# Redesigning a minibinder against the UPF0102 protein CODIS_00140

The target is the UPF0102 protein CODIS_00140 from Gammaproteobacteria, or possibly one domain of it: MIAKHLEYGQQAEQQALDFLQSRGLRLQERNFRCKTGEIDLVMRDAGTLVFVEVRFRQSNDFGRALETVTASKQRKLLATANRYIQMKRIDSACRFDIVALNGSGSTPMEWIKNAIQIAW

The starting design is a minibinder of 74 residues: EEVLEVTIKVKKVKDLVDAADILSEYFKKLAKKSKKDEPILLEGTGEIGDRPVIGFLERKGKIANLSFQVKKIQ

A model of the two together, with the target as the first chain:
């Protein structure tokens, strides 16, 4: 059961990568990790550097709420992206996207561009 | 249909987290004084280390999104 859960996560990340590449994005780095956290995929959408969070869920929860990230996760993504930008000396536009998948891969993939959203 | 456009100078910031916090706080003030769902474009300029950075916070409808432009060291 634990192994099956890990397989879903690895499948979801690979499916997200394949999907984004089919949309013309180019892979820059996979599974970037540092002290502040990790980023699943770093892609290029033309001149824009895209930090991608891949979400995989087994539950029946559905809808746009699954495409948002918590405030805590947003801060970790921002801190980790900041480290990446410094280390790689990035000088371009940057954004954050989510790719969300449900189940064993038979559920439609959702791609949310500019996924860091502000509440007011 | 009017867009509320604001540019602020956020001098030196520690990192993208600080930049996002500053922009988000300013955005909340703008949204509080604006019409419901009025489009807003907030641009904040500053530096992280020696690198110029521009942060963008754009509201269209019920969603406000954050992005950045990082520039070369001058």
């Amino acid at each position: 059961m634990i192994a099956k859960h890990l397989e879903y996560g690895q499948q979801a990340e690979q499916q997200a990568l394949d999907f984004l590449q089919s949309r013309g994005l180019r892979l820059q780095e996979r599974n970037f990790r540092c002290k502040t956290g990790e980023i699943d995929l770093v892609m290029r959408d033309a001149g824009t550097l895209v930090f991608v969070e891949v979400r995989f869920r087994q539950s029946n929860d559905f809808g746009r709420a699954l495409e948002t990230v918590t405030a805590s996760k947003q801060r970790k993504l921002l801190a980790t992206a900041n480290r990446y930008i410094q280390m790689k000396r990035i000088d371009s536009a940057c954004r954050f996207d989510i790719v969300a998948l449900n189940g064993s891969g038979s559920t439609p993939m959702e791609w949310i561009k500019n996924a860091i959203q502000i509440a007011w | 249909e009017e867009v509320l456009e604001v540019t602020i100078k956020v001098k030196k910031v520690k990192d993208l987290v600080d930049a996002a916090d500053i922009l988000s706080e300013y955005f909340k003030k703008l949204a509080k004084k604006s019409k419901k769902d009025e489009p807003i474009l907030l641009e904040g300029t500053g530096e992280i280390g020696d690198r110029p950075v521009i942060g963008f916070l754009e509201r269209k409808g019920k969603i406000a999104n954050l992005s950045f432009q990082v520039k070369k060291i001058q």

The site combines a helical face of the target, from Arg75 to Ile85, with a strand around Cys94 and a terminal loop running from Asn114 to Trp120. The binder's fourth strand forms backbone hydrogen bonds with target Ser92, Cys94, Ile116 and Ile118. Its first helix lies across the helical face and reaches the terminal loop, while its third strand adds side-chain contacts. All structures and outcomes here are predicted rather than measured, and real binding may differ.

## V17I/L66R

Val17, in the binder's first helix, rests against target Arg75, Leu78 and Ala79. Binder Leu66, in the fourth strand, meets target Ile116 through both packing and backbone pairing. With isoleucine and arginine in their places, the variant scores far below the starting design, and no reliable complex is predicted. A charge on this hydrophobic surface is a plausible cause, though the extra bulk at position 17 may contribute.

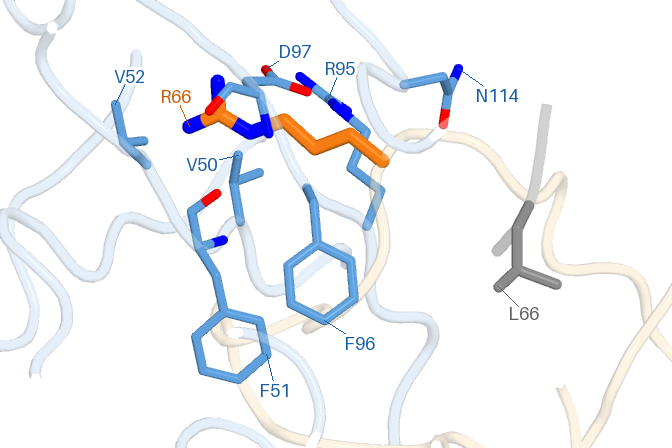
L66R overlaid on the earlier pose, with the old side chain gray, the new one orange and target residues, including Arg95, Phe96 and Asp97, blue. Throughout, dashed lines are the polar contacts of just the one model drawn; the text counts only contacts that most of the models share.

## I63V/A64G

Each change removes a carbon from the fourth strand, where Ile63 touches target Gln117 and Ala64 pairs with the backbone of target Ile118 while lying against Trp120. The variant is a much poorer predicted binder, with no dependable placement on the target. Glycine may loosen the strand as well as give up the tryptophan contact.

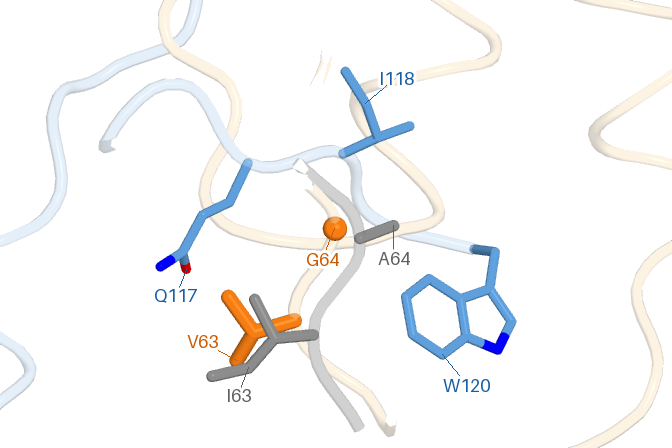
I63V and A64G on the earlier pose, beside target Gln117, Ile118 and Trp120.

## F68L/Q69N

Farther along that strand, Phe68 pairs with the backbone of target Cys94, and Gln69 lies against target Ser92 and Ala93, hydrogen-bonding to the latter's backbone. Shortening both side chains gives a variant that greatly underperforms in silico, and its position on the target is uncertain. Leucine offers less packing surface and asparagine generally suits strands poorly, so either could undermine the pairing.

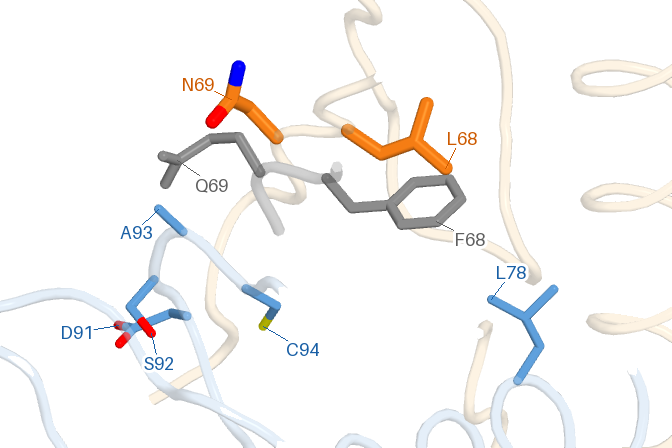
F68L and Q69N on the earlier pose, near target Leu78, Ser92, Ala93 and Cys94.

## L16N/V17W

In the first helix, Leu16 contacts target Leu78 and Asn82, and its neighbor Val17 covers target Arg75, Leu78 and Ala79. One becomes polar and the other a large aromatic. The variant is predicted to bind far more weakly, and no clear binding mode emerges. Asparagine probably sacrifices hydrophobic packing, while tryptophan may be too large to fit between the helices.

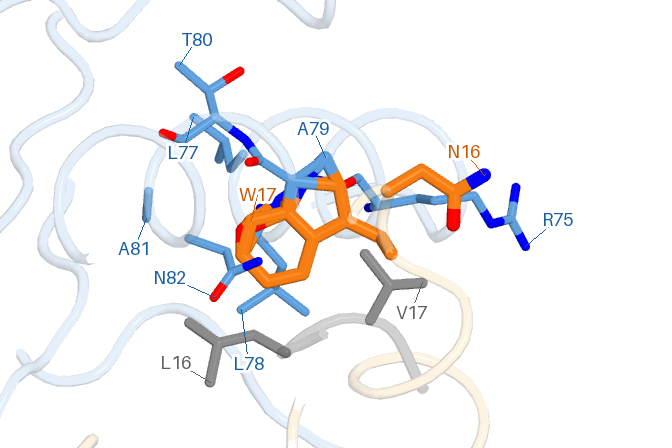
L16N and V17W beside target Arg75, Leu78, Ala79 and Asn82.

## D15N/Q69Y

Binder Asp15, a loop residue touching target Asn82, loses its charge, and Gln69, which hydrogen-bonds to the backbone of target Ala93, becomes tyrosine. This pair scores far below the starting design and yields no trustworthy complex. Both replacements of Gln69 accompany large losses, which hints that glutamine suits the spot, although neither is tested alone.

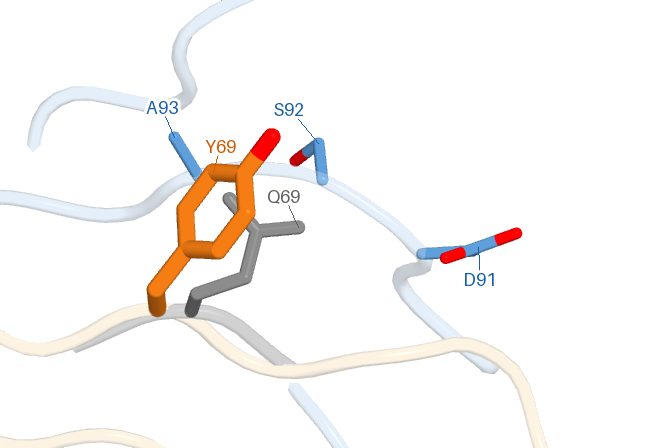
Q69Y with target Asp91, Ser92 and Ala93.

## R51L/R59D

In the binder's third strand, Arg51 hydrogen-bonds to the backbone of target Ile85 and Ile90 and touches Arg89, while binder Arg59 lies against target Trp120. Replacing them with leucine and aspartate makes a far poorer predicted binder that cannot be placed with confidence. A likely reason is that leucine's side chain cannot donate hydrogen bonds, and aspartate is too short to cover an aromatic ring as arginine can.

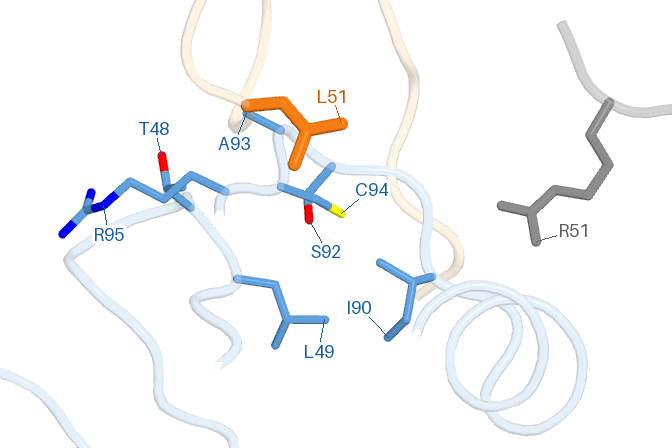
R51L on the earlier pose, with target Ile90, Ser92, Ala93 and Cys94.

## K12N/A64V

Binder Lys12 sits in a loop without lasting contact with the target, whereas Ala64 lies against target Trp120 and pairs with Ile118. With asparagine and valine, the variant underperforms by a wide margin in silico, leaving no reliable contacts to inspect. Valine normally favors strands, so crowding at position 64 is a reasonable guess, though the loop change may also matter.

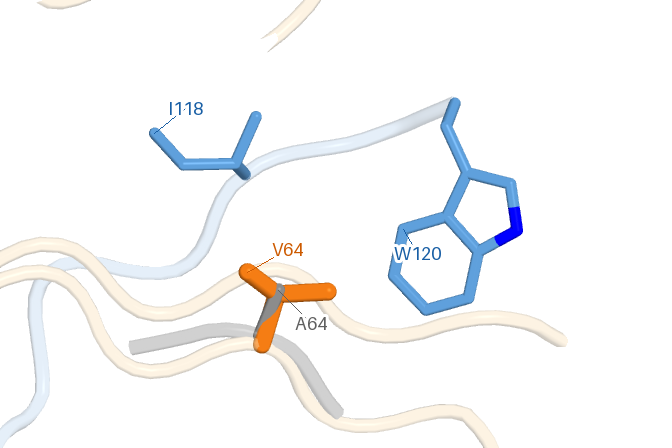
A64V on the earlier pose, next to target Ile118 and Trp120.

## A64W/K71Y

Aromatic residues replace binder Ala64, beside target Trp120, and binder Lys71, which only grazes target Asp91. Predicted binding is much weaker, and no well-defined complex appears. Glycine, valine and tryptophan at position 64 all accompany large losses, suggesting a space suited to alanine, but each comes with a second change.

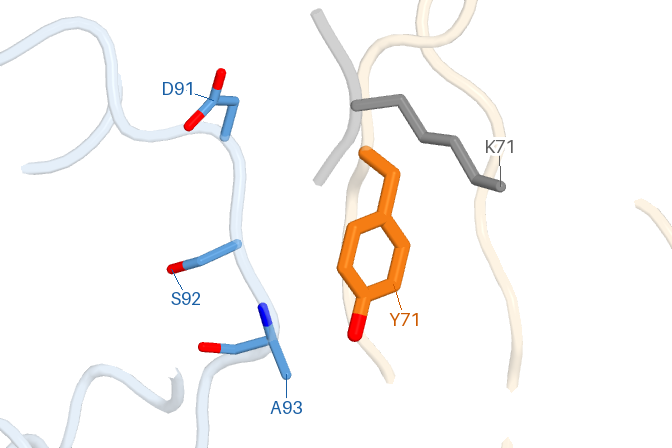
K71Y on the earlier pose, near target Asp91, Ser92 and Ala93.

## A20L/S67V

Ala20 in the first helix just reaches target Leu78, and Ser67 in the fourth strand brushes target Cys94, Arg95 and Asn114. Making both larger and more hydrophobic gives a variant that scores far below the starting design, with no convincing docked arrangement. Light contact need not mean spare room: leucine may push the helix away, and valine may suit its polar neighbors poorly.

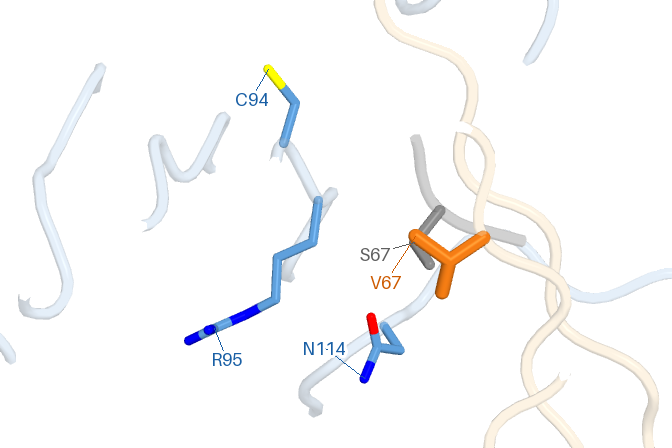
S67V on the earlier pose, among target Cys94, Arg95 and Asn114.

## V10I/N65T

Binder Val10 is a loop residue with no persistent target contact. Asn65, in the fourth strand, touches target Asn114 and hydrogen-bonds to its backbone. The variant outperforms the starting design in silico and becomes the running best, so both changes carry forward. Thr65 still touches target Asn114 but lacks the hydrogen bond, and Ile10 stays off the interface. The contacts do not explain the gain; threonine's preference for strands or better internal packing by isoleucine might.

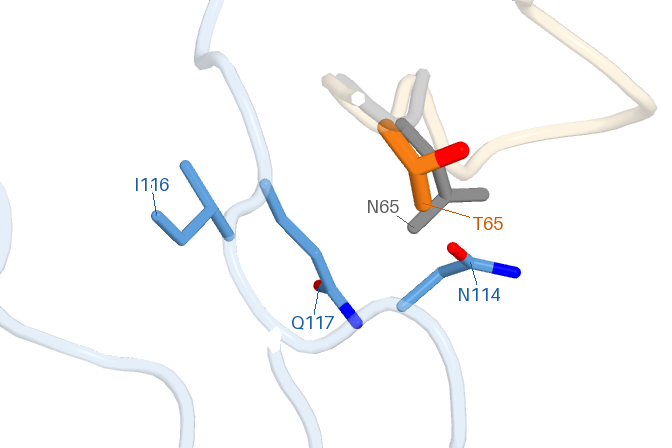
N65T with target Asn114, Ile116 and Gln117.

## F27M/V70F

Phe27 in the first helix rests on target Trp120. Val70 in the fourth strand contacts target Ile85 and pairs with the backbone of Ser92. With methionine and phenylalanine, the variant is a poorer predicted binder than the running best. Those contacts survive, Phe70 also reaches target Asp91 and Cys94, and binder Leu66 gains target Leu78. More contact is therefore no guarantee of improvement: the new ring may fit awkwardly, or methionine may cover the tryptophan less well.

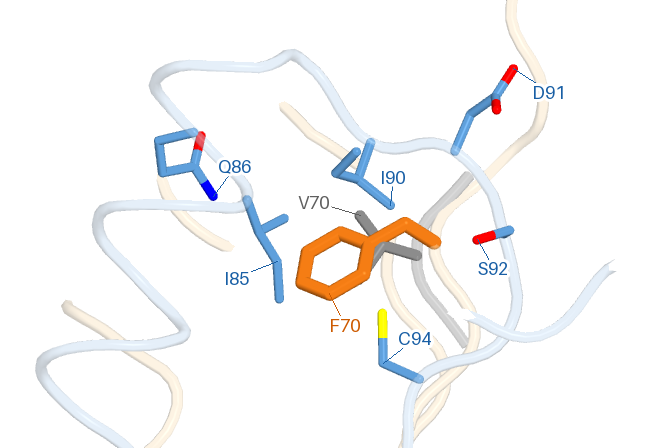
V70F among target Ile85, Asp91, Ser92 and Cys94.

## I63Q/L66R

Glutamine replaces binder Ile63, which touches target Gln117, and arginine replaces Leu66, the partner of target Ile116. The variant scores below the running best. The binder shifts, with Arg66 hydrogen-bonding to target Gln74 and pairing with the backbone of Ile116 and Gln117, while Gln63 only skims target Ala119 and Trp120. Elsewhere, binder Leu16 trades packing against target Asn82 for Phe96, binder Arg51 rearranges its contacts, and binder Ala31 leaves target Trp120. Both variants containing L66R lose ground, suggesting that a long, charged side chain disturbs this hydrophobic region.

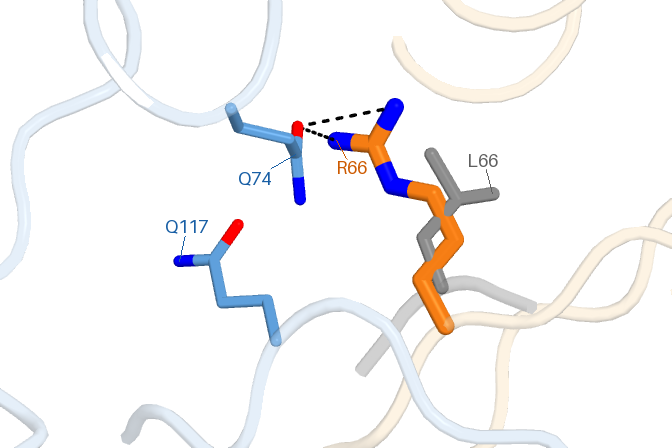
L66R near target Gln74 and Gln117, with the old binder overlaid on the new pose.

## A19L/I63K

Ala19, in the first helix, has no regular contact with the target and becomes leucine. Binder Ile63, against target Gln117, becomes lysine. The variant is predicted to bind more tightly, and both changes join the running best. Lys63 keeps the Gln117 contact and Leu19 remains outside the interface. Binder Val70 gains target Asp91, although Arg51 loses its hydrogen bond to target Ile85 and Gln69 its contact with target Ser92. Leucine may stabilize the binder's fold, or lysine may better suit a polar edge.

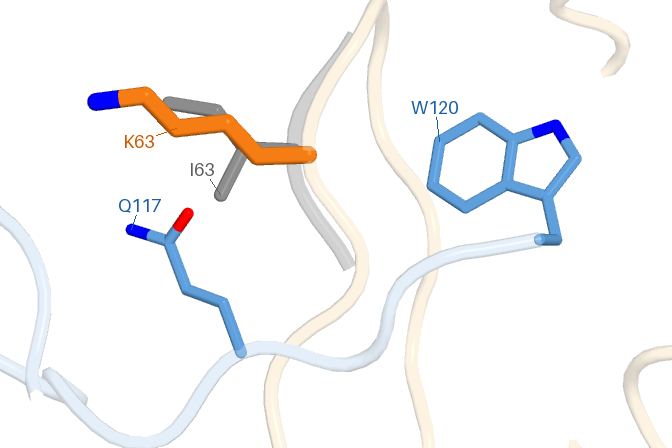
I63K beside target Gln117 and Trp120.

## V17L/K72H

Binder Val17 now contacts target Leu78 and Ala79, and Lys72, just past the fourth strand, touches target Asp91. With leucine and histidine, the variant underperforms the running best in silico. Leu17 exchanges target Ala79 for Arg75, and His72 adds a backbone hydrogen bond to target Asp91. Binder Val70 loses that aspartate, while Gln69 regains target Ser92. The cost may come from a poorer fit between the helices or from less positive charge beside the aspartate.

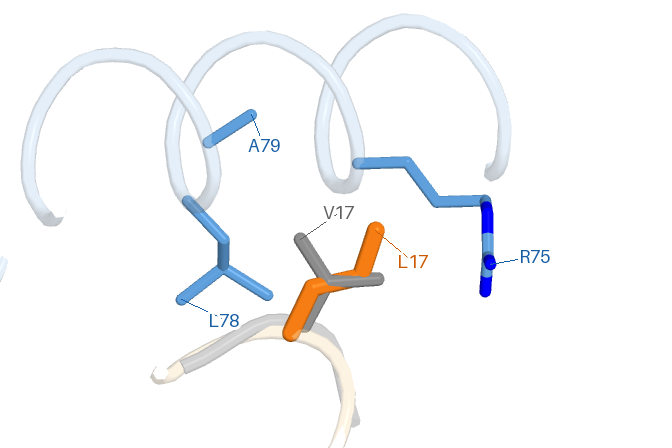
V17L with target Arg75, Leu78 and Ala79.

## A20F/R51Y

Aromatic rings replace binder Ala20, in light contact with target Leu78, and binder Arg51, which hydrogen-bonds to the backbone of target Ile90. The result is a much poorer predicted binder with no reliable placement. This echoes the variants containing A20L and R51L, and is consistent with crowding at position 20, a need for arginine at 51, or both.

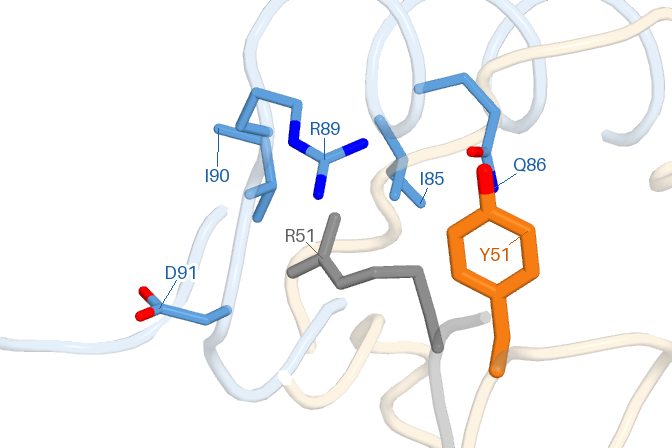
R51Y on the earlier pose, near target Ile85, Arg89 and Ile90.

## A20S/G46A

Binder Ala20, at the edge of target Leu78, gains a hydroxyl group. Gly46, in the second strand and without steady target contact, gains a methyl group. The variant scores above the running best and replaces it, carrying both changes forward. Ser20 still only grazes target Leu78 and Ala46 stays off the interface, so the contacts offer no explanation. Serine may be small enough to fit, while alanine may stiffen the binder's sheet.

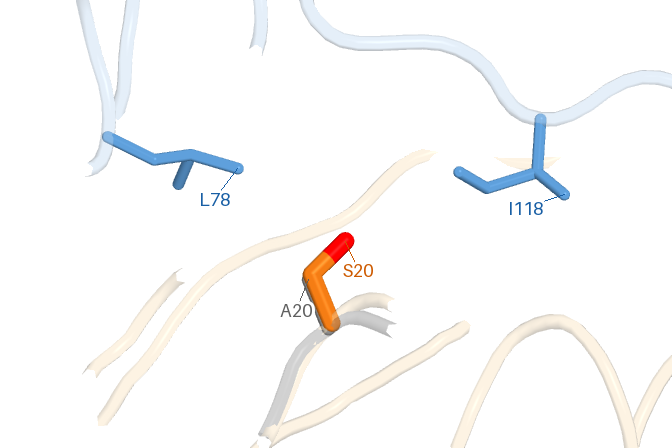
A20S with target Leu78 and Ile118.

## E2K/S67N

Binder Glu2, a loop residue outside the interface, reverses its charge, and Ser67, now resting against target Arg95, becomes asparagine. The variant scores about level with the running best, and neither change is kept. Asn67 retains target Arg95 and adds a hydrogen bond to Asn114, while Lys2 makes no lasting contact. Binder Val17 regains target Arg75 and Lys63 loses target Gln117, so small gains and losses may cancel.

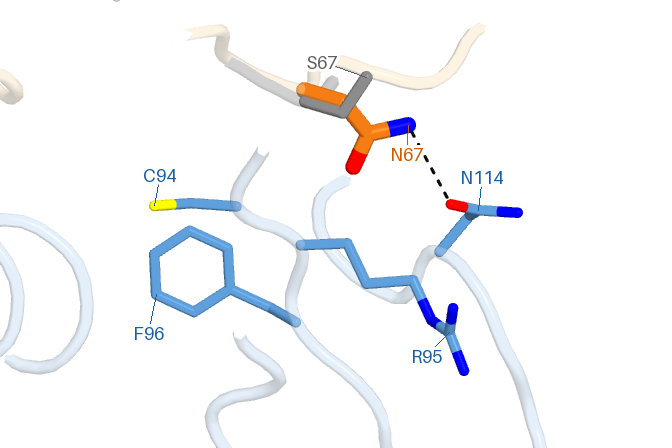
S67N among target Cys94, Arg95, Phe96 and Asn114.

## The final design and what the target favors

The best design overall carries V10I/A19L/A20S/G46A/I63K/N65T: EEVLEVTIKIKKVKDLVDLSDILSEYFKKLAKKSKKDEPILLEGTAEIGDRPVIGFLERKGKKATLSFQVKKIQ

It is a far better predicted binder than the starting design, and its interface is modelled with confidence.

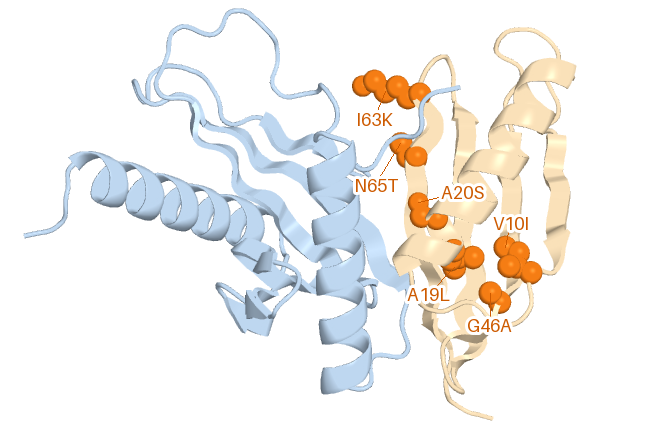
The whole final complex, with the target pale blue, the binder pale orange and the side chains that differ from the start shown as orange spheres.

The predictions favor a binder strand whose backbone pairs through Ala64, Leu66, Phe68 and Val70 with target Ile118, Ile116, Cys94 and Ser92, respectively. Along it, they favor alanine beside target Trp120, leucine and phenylalanine against target Leu78, glutamine at 69 and a compact valine against target Ile85. Polar side chains suit the intervening positions, with lysine at 63, threonine at 65, and serine or asparagine at 67.

In the binder's helix, the favored arrangement places hydrophobic Leu16 and Val17 against target Leu78, a small residue at 20, Asp21 in a salt bridge with target Arg75, and Phe27 on target Trp120. Binder Lys28, Ala31 and Arg59 also surround that tryptophan. At the other end of the site, binder Arg51 hydrogen-bonds to the backbone of target Ile90, and Lys72 lies beside target Asp91.

The predictions argue against arginine at binder position 66, bulk at 17 or 20, and replacing Ala64, Gln69 or Arg51, although paired changes leave every individual assignment tentative. Each predicted improvement combines a change at a lightly engaged position with one outside the interface, which suggests preserving the backbone pairing and hydrophobic contacts while refining the binder around them.